Researcher: The target is a DNA-binding protein of the CopG family from Maricaulaceae, and the sequence may cover only one domain. The binder to improve is a nanobody, numbered sequentially along the chain.
Target sequence: MTLHVYPAILEGDSDAGFSVYFPDLDGCVSAGDSASEAALNAQEALALHLEGLMEEGLSVPPASDLSAIKPAPDAPEAARLLVTAYLPDPSPLNQPERTHAE
Starting design: QVQLQESGGGLVQAGGSLTLSCAVSGLNFSGYIMGWFRQAPGKEREFVAAITSPRGTTYYTDSVKGRFTISRDNAKNTVFLQMNSLKPEDTAVYYCAADRPTSILDLVRGRGIDYWGQGTQVTVSS

The two are predicted to dock like this:
Amino acid sequence: MTLHVYPAILEGDSDAGFSVYFPDLDGCVSAGDSASEAALNAQEALALHLEGLMEEGLSVPPASDLSAIKPAPDAPEAARLLVTAYLPDPSPLNQPERTHAE
Amino acid sequence: QVQLQESGGGLVQAGGSLTLSCAVSGLNFSGYIMGWFRQAPGKEREFVAAITSPRGTTYYTDSVKGRFTISRDNAKNTVFLQMNSLKPEDTAVYYCAADRPTSILDLVRGRGIDYWGQGTQVTVSS
């Protein structure tokens, strides 16, 4: 199991509901009726998104520092989060790189 | 009770345009990943387009890129599919889909979708 940590932005309030997105990870989102629920759901979303990137052989963007992320211009942040996901180590079919060009 | 209701389907000539709408009730729409799938006669349901909130990240299947545009209006709990330059191959029943907020990459792969609409027929004549 490998631990991954990405910064995220929480939007919304108790009346409108809460949403979370990851500035480094387009299309990775969560929501909830409370900030705690949205944050918990963000953990699952992060895991699924990273798994999806790895399964498609897509680049996994590096995580930004929490202080460096910027909220969307028209959607003020309610909070910033550090979200964790545990992922299984790479499957045997995705073995470490054995070949180097040069 | 969650309901997804599509509208805007119909008969159109090749090269024409249609706009599909899907009105959503009974869930927190702004938190859901919304998508469109389609099923042609004798074929399996296939992914067409998806959109997240709040960032509005979009994904399209290759055959519709540049012709179709997905959008959402969170204030009206509605997702849209603008279909331009329609081809006979686009003839299908189009389904609105809502999936809990996770990864758009998971929705595209056909991970278990939480909610489906009833479908709306689009027929593109030669």
Where does the nanobody sit?

Modeller: On a surface made of the target's strand residues Ser19, Tyr21 and Val29 to Ala31, the loop at Asp26 and Gly27, and a helix carrying Ala45, Leu48, His49, Gly52 and Leu53. The binder's second and third CDR loops do most of the touching. Nothing here comes from the bench: structures and binding effects alike are a model's predictions.

Researcher: The starting design is the first reference. The binder's Thr102, in CDR3, pairs backbone to backbone with target Val29, and its side chain rests on Ala45 and Leu48. Does Thr102→Gly reduce how well the binder holds onto the target?

Modeller: No, the predicted hold becomes firmer, and this candidate becomes the reference. Gly102 keeps the backbone pairing but gives up both side-chain contacts. The contacts alone don't explain a gain; perhaps a bulkier residue fits poorly here.

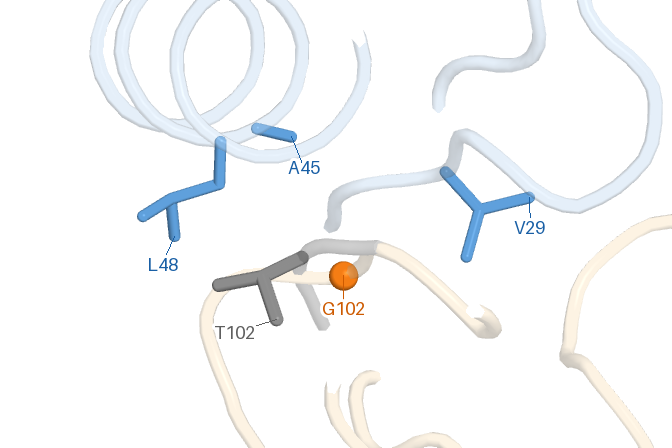
Thr102→Gly near target Val29, Ala45 and Leu48, with the old side chain in gray, the new one in orange and the target in blue. In every panel, a dashed line is a polar contact in that particular model; a bond that most other predictions lack is treated as absent in the text.

Researcher: Next, Ser53→Met + Arg55→Lys + Gly102→Pro. In CDR2, Ser53 only grazes target Val29, while Arg55 lies on Tyr21 and Ala72 and forms a salt bridge with Asp74. Gly102 holds the backbone pairing with Val29. Does this give the target a stronger partner than the reference?

Modeller: No, a much weaker one is predicted, so the reference stands. The model finds no dependable placement for the three new residues. Rigid proline may disturb the backbone pairing, but with three changes together the blame can't be assigned.

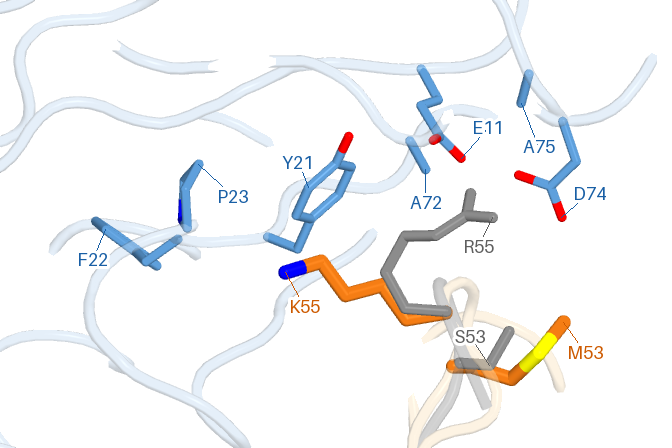
Ser53→Met and Arg55→Lys laid onto the reference's pose, near target Glu11, Tyr21, Phe22, Pro23, Ala72, Asp74 and Ala75.

Researcher: Thr57, at the end of CDR2, sits against target Asp26. Is Thr57→Ala expected to be affinity-enhancing or affinity-reducing?

Modeller: Expected to be strongly reducing; the reference is unchanged. Ala57 has no lasting contact with the target, and the binder's Pro54 also loses its touch on Val29. Alanine is smaller and lacks threonine's hydroxyl, which probably leaves Asp26 without a polar neighbor.

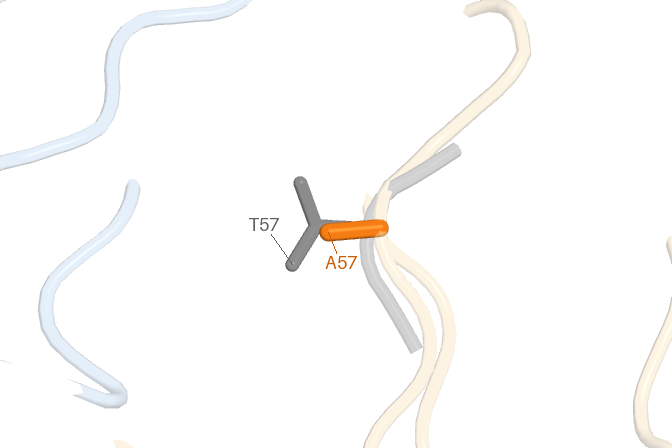
Thr57→Ala, with the old binder laid onto the new pose; no target residue is close enough to be drawn.

Researcher: I'm tempted to drop Arg55→Tyr from the panel, since it gives up the salt bridge with target Asp74 as well as arginine's packing on Tyr21 and Ala72. Would that mean missing a better binder?

Modeller: Yes, keep it: binding is predicted to be far better, and Tyr55 joins the reference. The new ring covers target Tyr21, Pro23, Asp26 and Ala72. Nearby, the binder's Asn28 now reaches Gly17 and the backbone of Phe18, and its Ser30 hydrogen-bonds to Glu11, though Pro54 leaves Ser19 and Val29. A flat aromatic side chain probably suits this largely nonpolar patch better than a charged one.

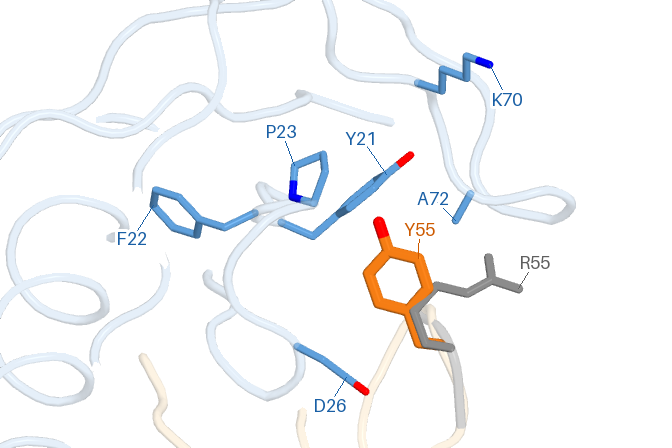
Arg55→Tyr, with the old binder laid onto the new pose, near target Tyr21, Phe22, Pro23, Asp26, Lys70 and Ala72.

Researcher: If Tyr55→His were the only difference from the reference, would binding remain the same? It would keep a ring where Tyr55 now covers Tyr21, Pro23, Asp26 and Ala72.

Modeller: No, it would decrease greatly by prediction, so Tyr55 stays. His55 still touches target Tyr21 and Ala72 but not Pro23 or Asp26. Contacts from the binder's Asn28 to Gly17, Ser30 to Glu11 and Ile33 to Gly27 vanish too. Histidine's smaller, more polar ring likely covers too little.

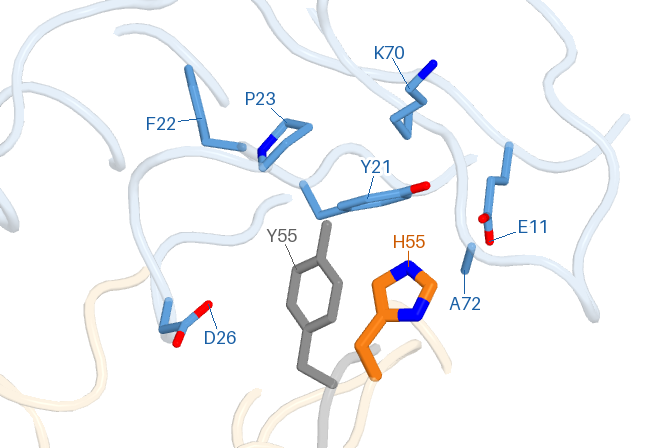
Tyr55→His near target Glu11, Tyr21, Phe22, Pro23, Asp26, Lys70 and Ala72.

Researcher: Now Thr52→Ser + Pro54→Ile + Leu107→Phe. Thr52 hydrogen-bonds to target Asp26 and packs against Gly27; Pro54 leans on Tyr21, Ala72 and Ala75; Leu107, in CDR3, has no lasting contact. Does the trio reduce the hold on the target?

Modeller: Yes, the predicted hold is greatly reduced, and the reference stays put. Ser52 keeps the bond to Asp26 but not the packing on Gly27. Ile54 loses Ala72, and Phe107 finds no partner. Serine's missing methyl group may matter, but nothing here separates the three.

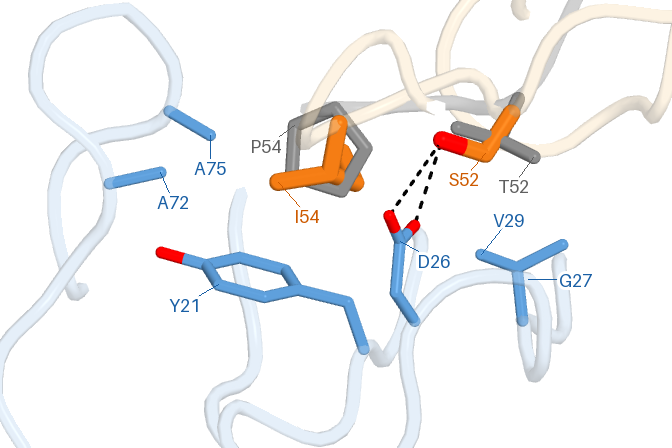
Thr52→Ser and Pro54→Ile near target Tyr21, Asp26, Gly27, Val29, Ala72 and Ala75.

Researcher: And Pro54→Leu + Tyr55→Phe + Ser103→Leu? Pro54 and Tyr55 cover the target's Tyr21 and Ala72 region, while Ser103, in CDR3, packs on Leu48 and His49 and hydrogen-bonds to His49. Is this a stronger partner than the reference?

Modeller: No, a far weaker one is predicted, and none of it is carried forward. The new side chains have no trustworthy position in the model. Leucine can't replace Ser103's side-chain hydrogen bond, which may contribute, but the three effects are tangled.

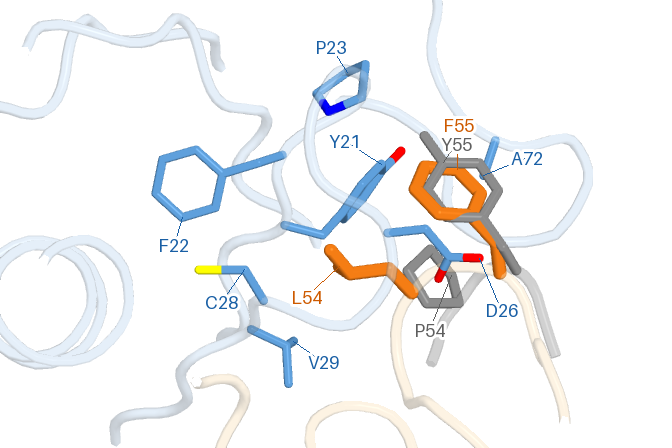
Pro54→Leu and Tyr55→Phe laid onto the reference's pose, near target Tyr21, Phe22, Pro23, Asp26, Cys28, Val29 and Ala72.

Researcher: Consider Gly31→Glu + Pro101→Ser + Leu105→Phe. Gly31, in CDR1, lies at the edge of contact with the target's strands. In CDR3, Pro101 touches Ser30 and Asn41, and Leu105 packs on His49, Gly52 and Leu53. Enhancing or reducing?

Modeller: Expected to be enhancing, and all three changes enter the reference. Phe105 keeps leucine's contacts and adds target Glu56 and Leu58, plausibly because its side chain is larger. Glu31 packs on Ser19 but sits near the like-charged Glu11. Ser101 makes only marginal contact, the binder's Arg100 gains Ala31, and the Asn28 and Ser30 contacts disappear. How much each change contributes is unknown.

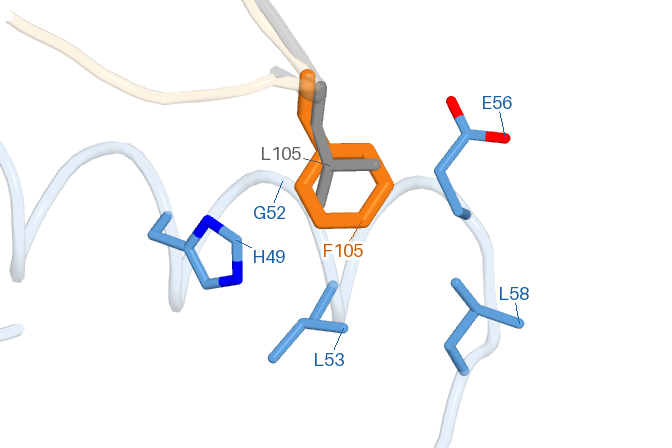
Leu105→Phe near target His49, Gly52, Leu53, Glu56 and Leu58.

Researcher: I'm tempted to drop Gly102→Ile, which puts a bulky side chain where glycine offers only its backbone pairing with target Val29. Would that mean missing a better binder?

Modeller: No, drop it; binding is predicted to decline, and Gly102 remains. Ile102 keeps the pairing but gains no contact in return for its size. Like the earlier result with threonine, this suggests that bulk is unwelcome here.

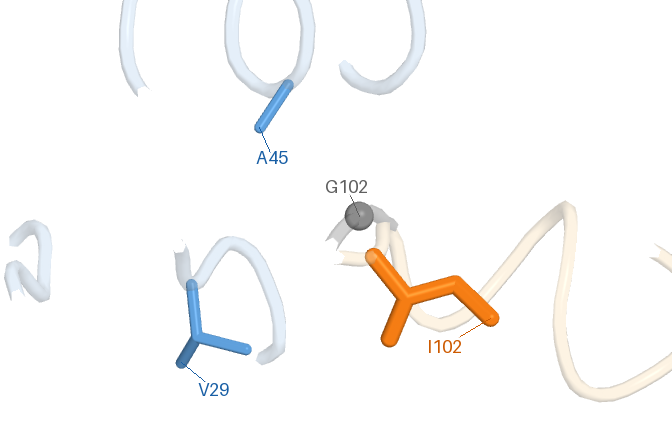
Gly102→Ile near target Val29 and Ala45.

Researcher: If Phe105→Glu were the only difference from the reference, would binding remain the same? Phe105 spans His49, Gly52, Leu53, Glu56 and Leu58 on the target's helix and the loop after it.

Modeller: No, a large decrease is predicted, and Phe105 stays. Glu105 touches only Gly52 and Leu53, although the binder's Arg109 now packs on Glu56. A charged side chain is probably a poor substitute for a nonpolar ring here.

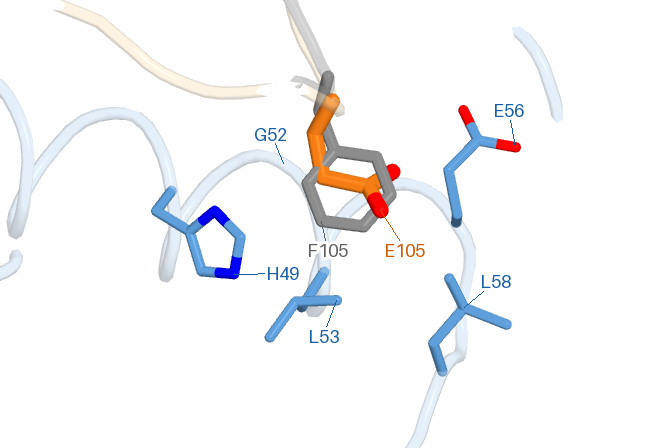
Phe105→Glu near target His49, Gly52, Leu53, Glu56 and Leu58.

Researcher: Ser101 only skims target Val29, Ser30 and Ala31. Does Ser101→Tyr, with much more reach, reduce the hold?

Modeller: Yes, the hold is predicted to be reduced, so Ser101 is kept. Yet Tyr101 packs on and hydrogen-bonds with target Asn41 and Glu44, the binder's Arg111 forms a salt bridge with Glu55, and Glu31 moves away from Glu11. These contacts don't explain the loss.

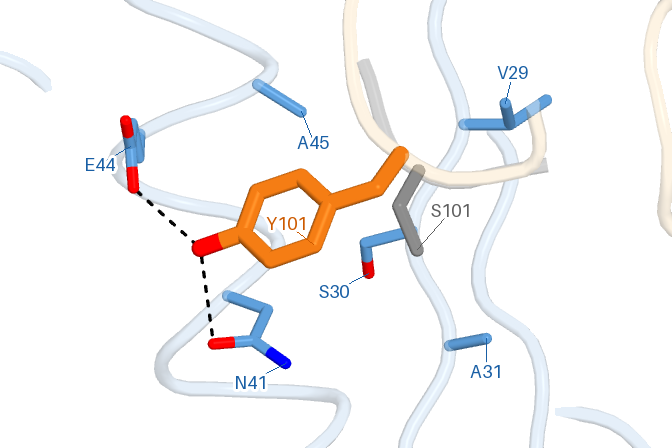
Ser101→Tyr near target Val29, Ser30, Ala31, Asn41, Glu44 and Ala45.

Researcher: Back to position 55, where the tyrosine covers Tyr21, Pro23, Asp26 and Ala72. Does Tyr55→Gly make a stronger partner than the reference?

Modeller: No, a far weaker one is predicted; the reference holds. Gly55 has no lasting contact, the binder shifts on the target, and Pro54 loses Ala72. With no side chain, glycine presumably leaves the patch uncovered.

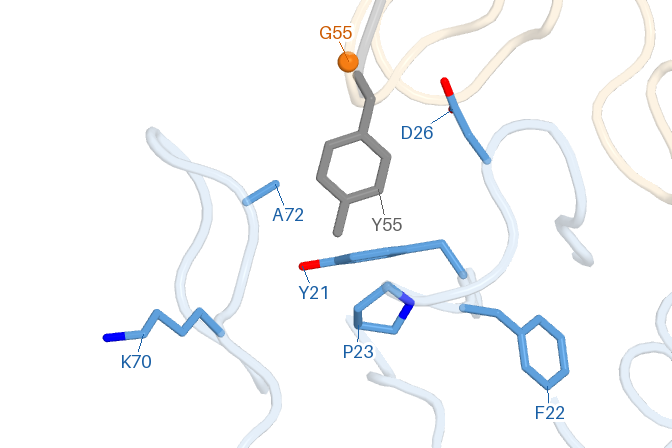
Tyr55→Gly near target Tyr21, Phe22, Pro23, Asp26, Lys70 and Ala72.

Researcher: Thr52 hydrogen-bonds to target Asp26 and packs on it and Gly27. Is Thr52→Leu expected to be enhancing or reducing?

Modeller: Expected to be strongly reducing, so Thr52 stays. The pose shifts: Leu52 lands on target Ser19, Tyr21 and Val29, Ile33 loses Gly27, Pro54 loses Tyr21, and Glu31 ends up near the like-charged Asp33 and Glu37. Leucine can't make the hydrogen bond to Asp26, a likely part of the cost.

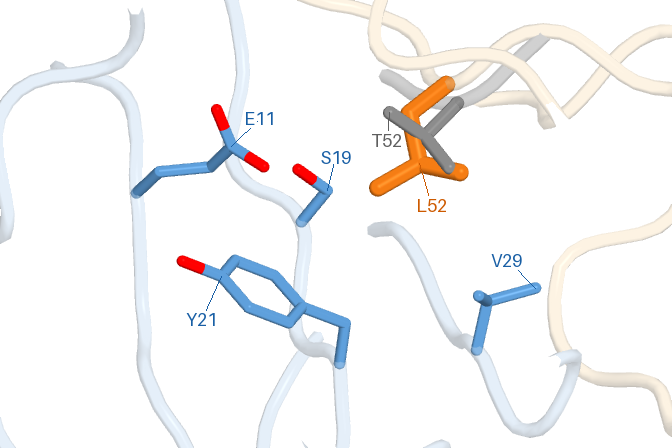
Thr52→Leu, with the old binder laid onto the new pose, near target Glu11, Ser19, Tyr21 and Val29.

Researcher: Thr52→Lys would instead offer a positive charge to Asp26. I'm tempted to drop it too; would I miss a better binder?

Modeller: No, drop it; binding is predicted to decline sharply, and the reference is unchanged. The model can't place Lys52 with confidence, so no contacts explain the result. Lysine's length may simply not suit the space threonine fills.

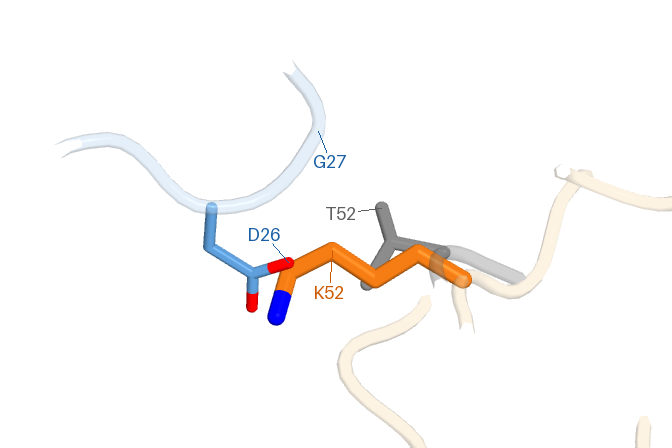
Thr52→Lys laid onto the reference's pose, near target Asp26 and Gly27.

Researcher: Take Ser53→Glu + Ser101→Tyr + Ser103→Ala. Ser53 and Ser101 make marginal contacts, whereas Ser103 packs on Leu48 and His49 and hydrogen-bonds to His49. If these were the only differences from the reference, would binding remain the same?

Modeller: No, it would decrease greatly, the model predicts, and nothing carries over. Glu53 still only grazes Val29. Tyr101 reaches target Ser30, Asn41 and Glu44, while Ala103 keeps its packing but loses the hydrogen bond. Tyr101 alone was already predicted to hurt; the other shares are unresolved.

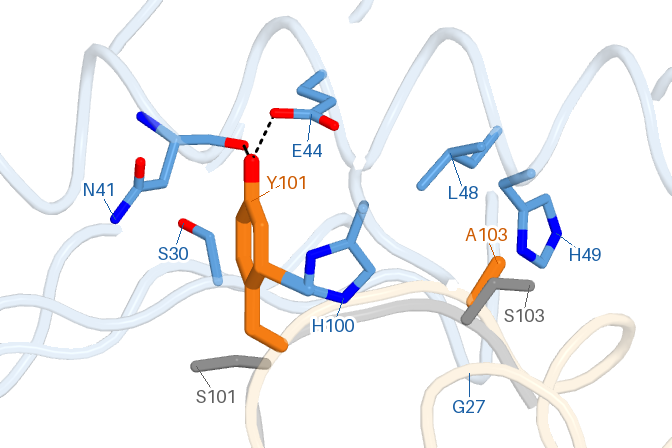
Ser101→Tyr and Ser103→Ala near target Gly27, Ser30, Asn41, Glu44, Leu48, His49 and His100.

Researcher: Does Tyr55→Gly + Arg100→Asp + Gly102→Ser reduce the hold? Tyr55 covers its patch, Arg100 packs on target Ala31, and Gly102 pairs with Val29.

Modeller: Yes, a large reduction is predicted, and the reference remains. No reliable pose emerges for the changed residues. Losing Tyr55 was damaging by itself in the predictions, so it may account for much of this; the other two can't be judged.

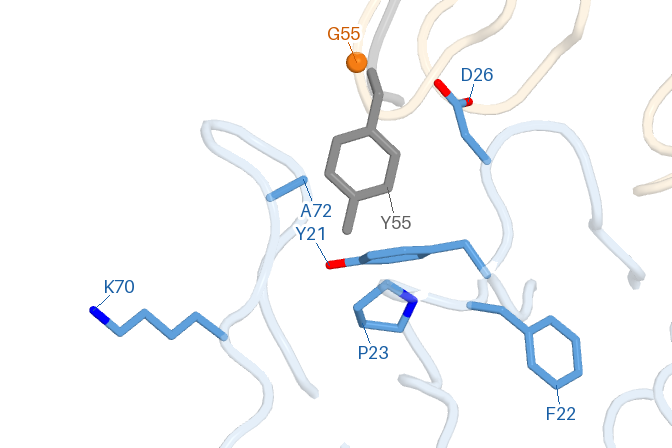
Tyr55→Gly laid onto the reference's pose, near target Tyr21, Phe22, Pro23, Asp26, Lys70 and Ala72.

Researcher: Arg100→Leu on its own, then, swapping a charged neighbor of target Ala31 for a nonpolar one. A stronger partner than the reference?

Modeller: No, a roughly equivalent one is predicted, so Arg100 is retained. Leu100 just grazes Val29, Ser30 and Ala31, while the binder's Glu31 gains a hydrogen bond to Ser19 and Ser101 one to the backbone of Ala31. Arginine's charge seems to matter little here.

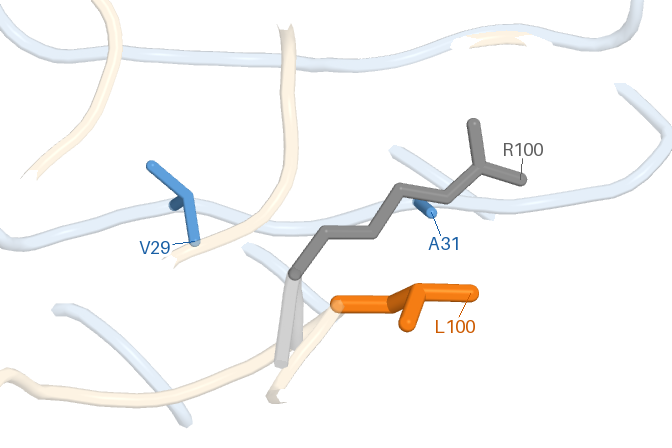
Arg100→Leu near target Val29 and Ala31.

Researcher: Is Tyr55→Glu, replacing the ring over Tyr21, Pro23, Asp26 and Ala72 with an acid, expected to be enhancing or reducing?

Modeller: Expected to be strongly reducing; Tyr55 stays. Glu55 touches only target Tyr21. Thr57 packs on Asp26 and Glu31 shifts from Glu11 to Ala31, without rescuing the prediction. A negative charge near Asp26 is probably unfavorable.

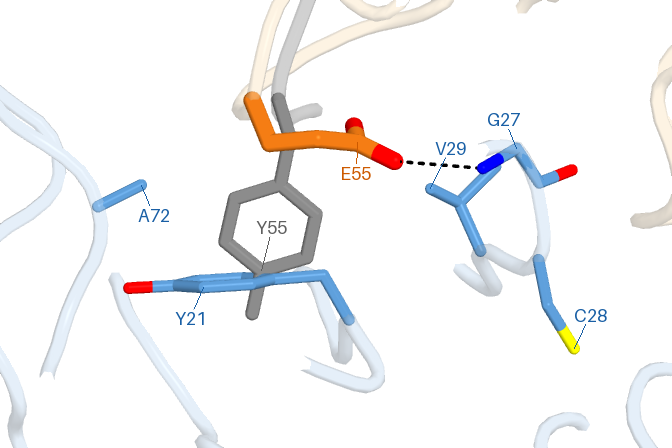
Tyr55→Glu, with the old binder laid onto the new pose, near target Tyr21, Gly27, Cys28, Val29 and Ala72.

Researcher: Which design finishes best?

Modeller: The one carrying Gly31→Glu, Arg55→Tyr, Pro101→Ser, Thr102→Gly and Leu105→Phe, predicted to bind far better than the start.
Final design: QVQLQESGGGLVQAGGSLTLSCAVSGLNFSEYIMGWFRQAPGKEREFVAAITSPYGTTYYTDSVKGRFTISRDNAKNTVFLQMNSLKPEDTAVYYCAADRSGSIFDLVRGRGIDYWGQGTQVTVSS

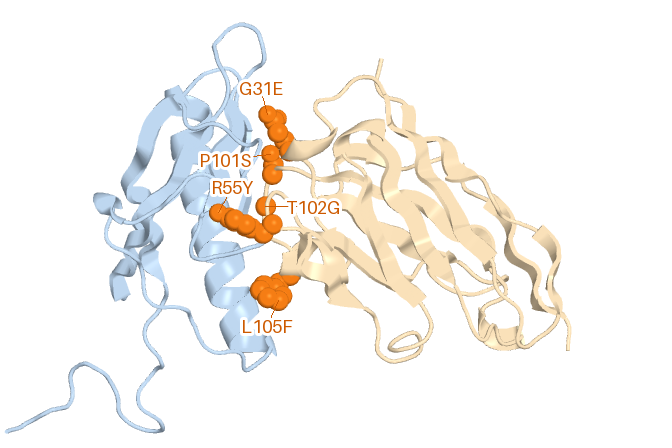
The whole final complex, target in pale blue and binder in pale orange, with the side chains that differ from the start as orange spheres.

Researcher: So what does this target want from a binder?

Modeller: The predictions favor tyrosine at position 55, spread over target Tyr21, Pro23, Asp26 and Ala72; arginine, histidine, glycine and glutamate all do much worse. At 52 they favor threonine, small and able to hydrogen-bond to Asp26, over leucine or lysine. Threonine also looks important at 57, though alanine there was tried only before Tyr55 arrived.

In CDR3, they favor glycine at 102, beside Val29, over threonine or isoleucine. Position 105 wants a large nonpolar side chain against the helix, not an acid; whether phenylalanine itself beats leucine is unproven, because it came with two other changes. Tyrosine is best avoided at 101, while 100 accepts arginine or leucine equally.

Researcher: And the less certain positions?

Modeller: Pro54 and Ser103 make useful-looking contacts, but their replacements were only tried in groups, as was Glu31. Ile104, paired through its backbone with Gly27, and Arg109, in a salt bridge with Glu56, were never varied. Keeping them is a cautious choice, not a tested lesson.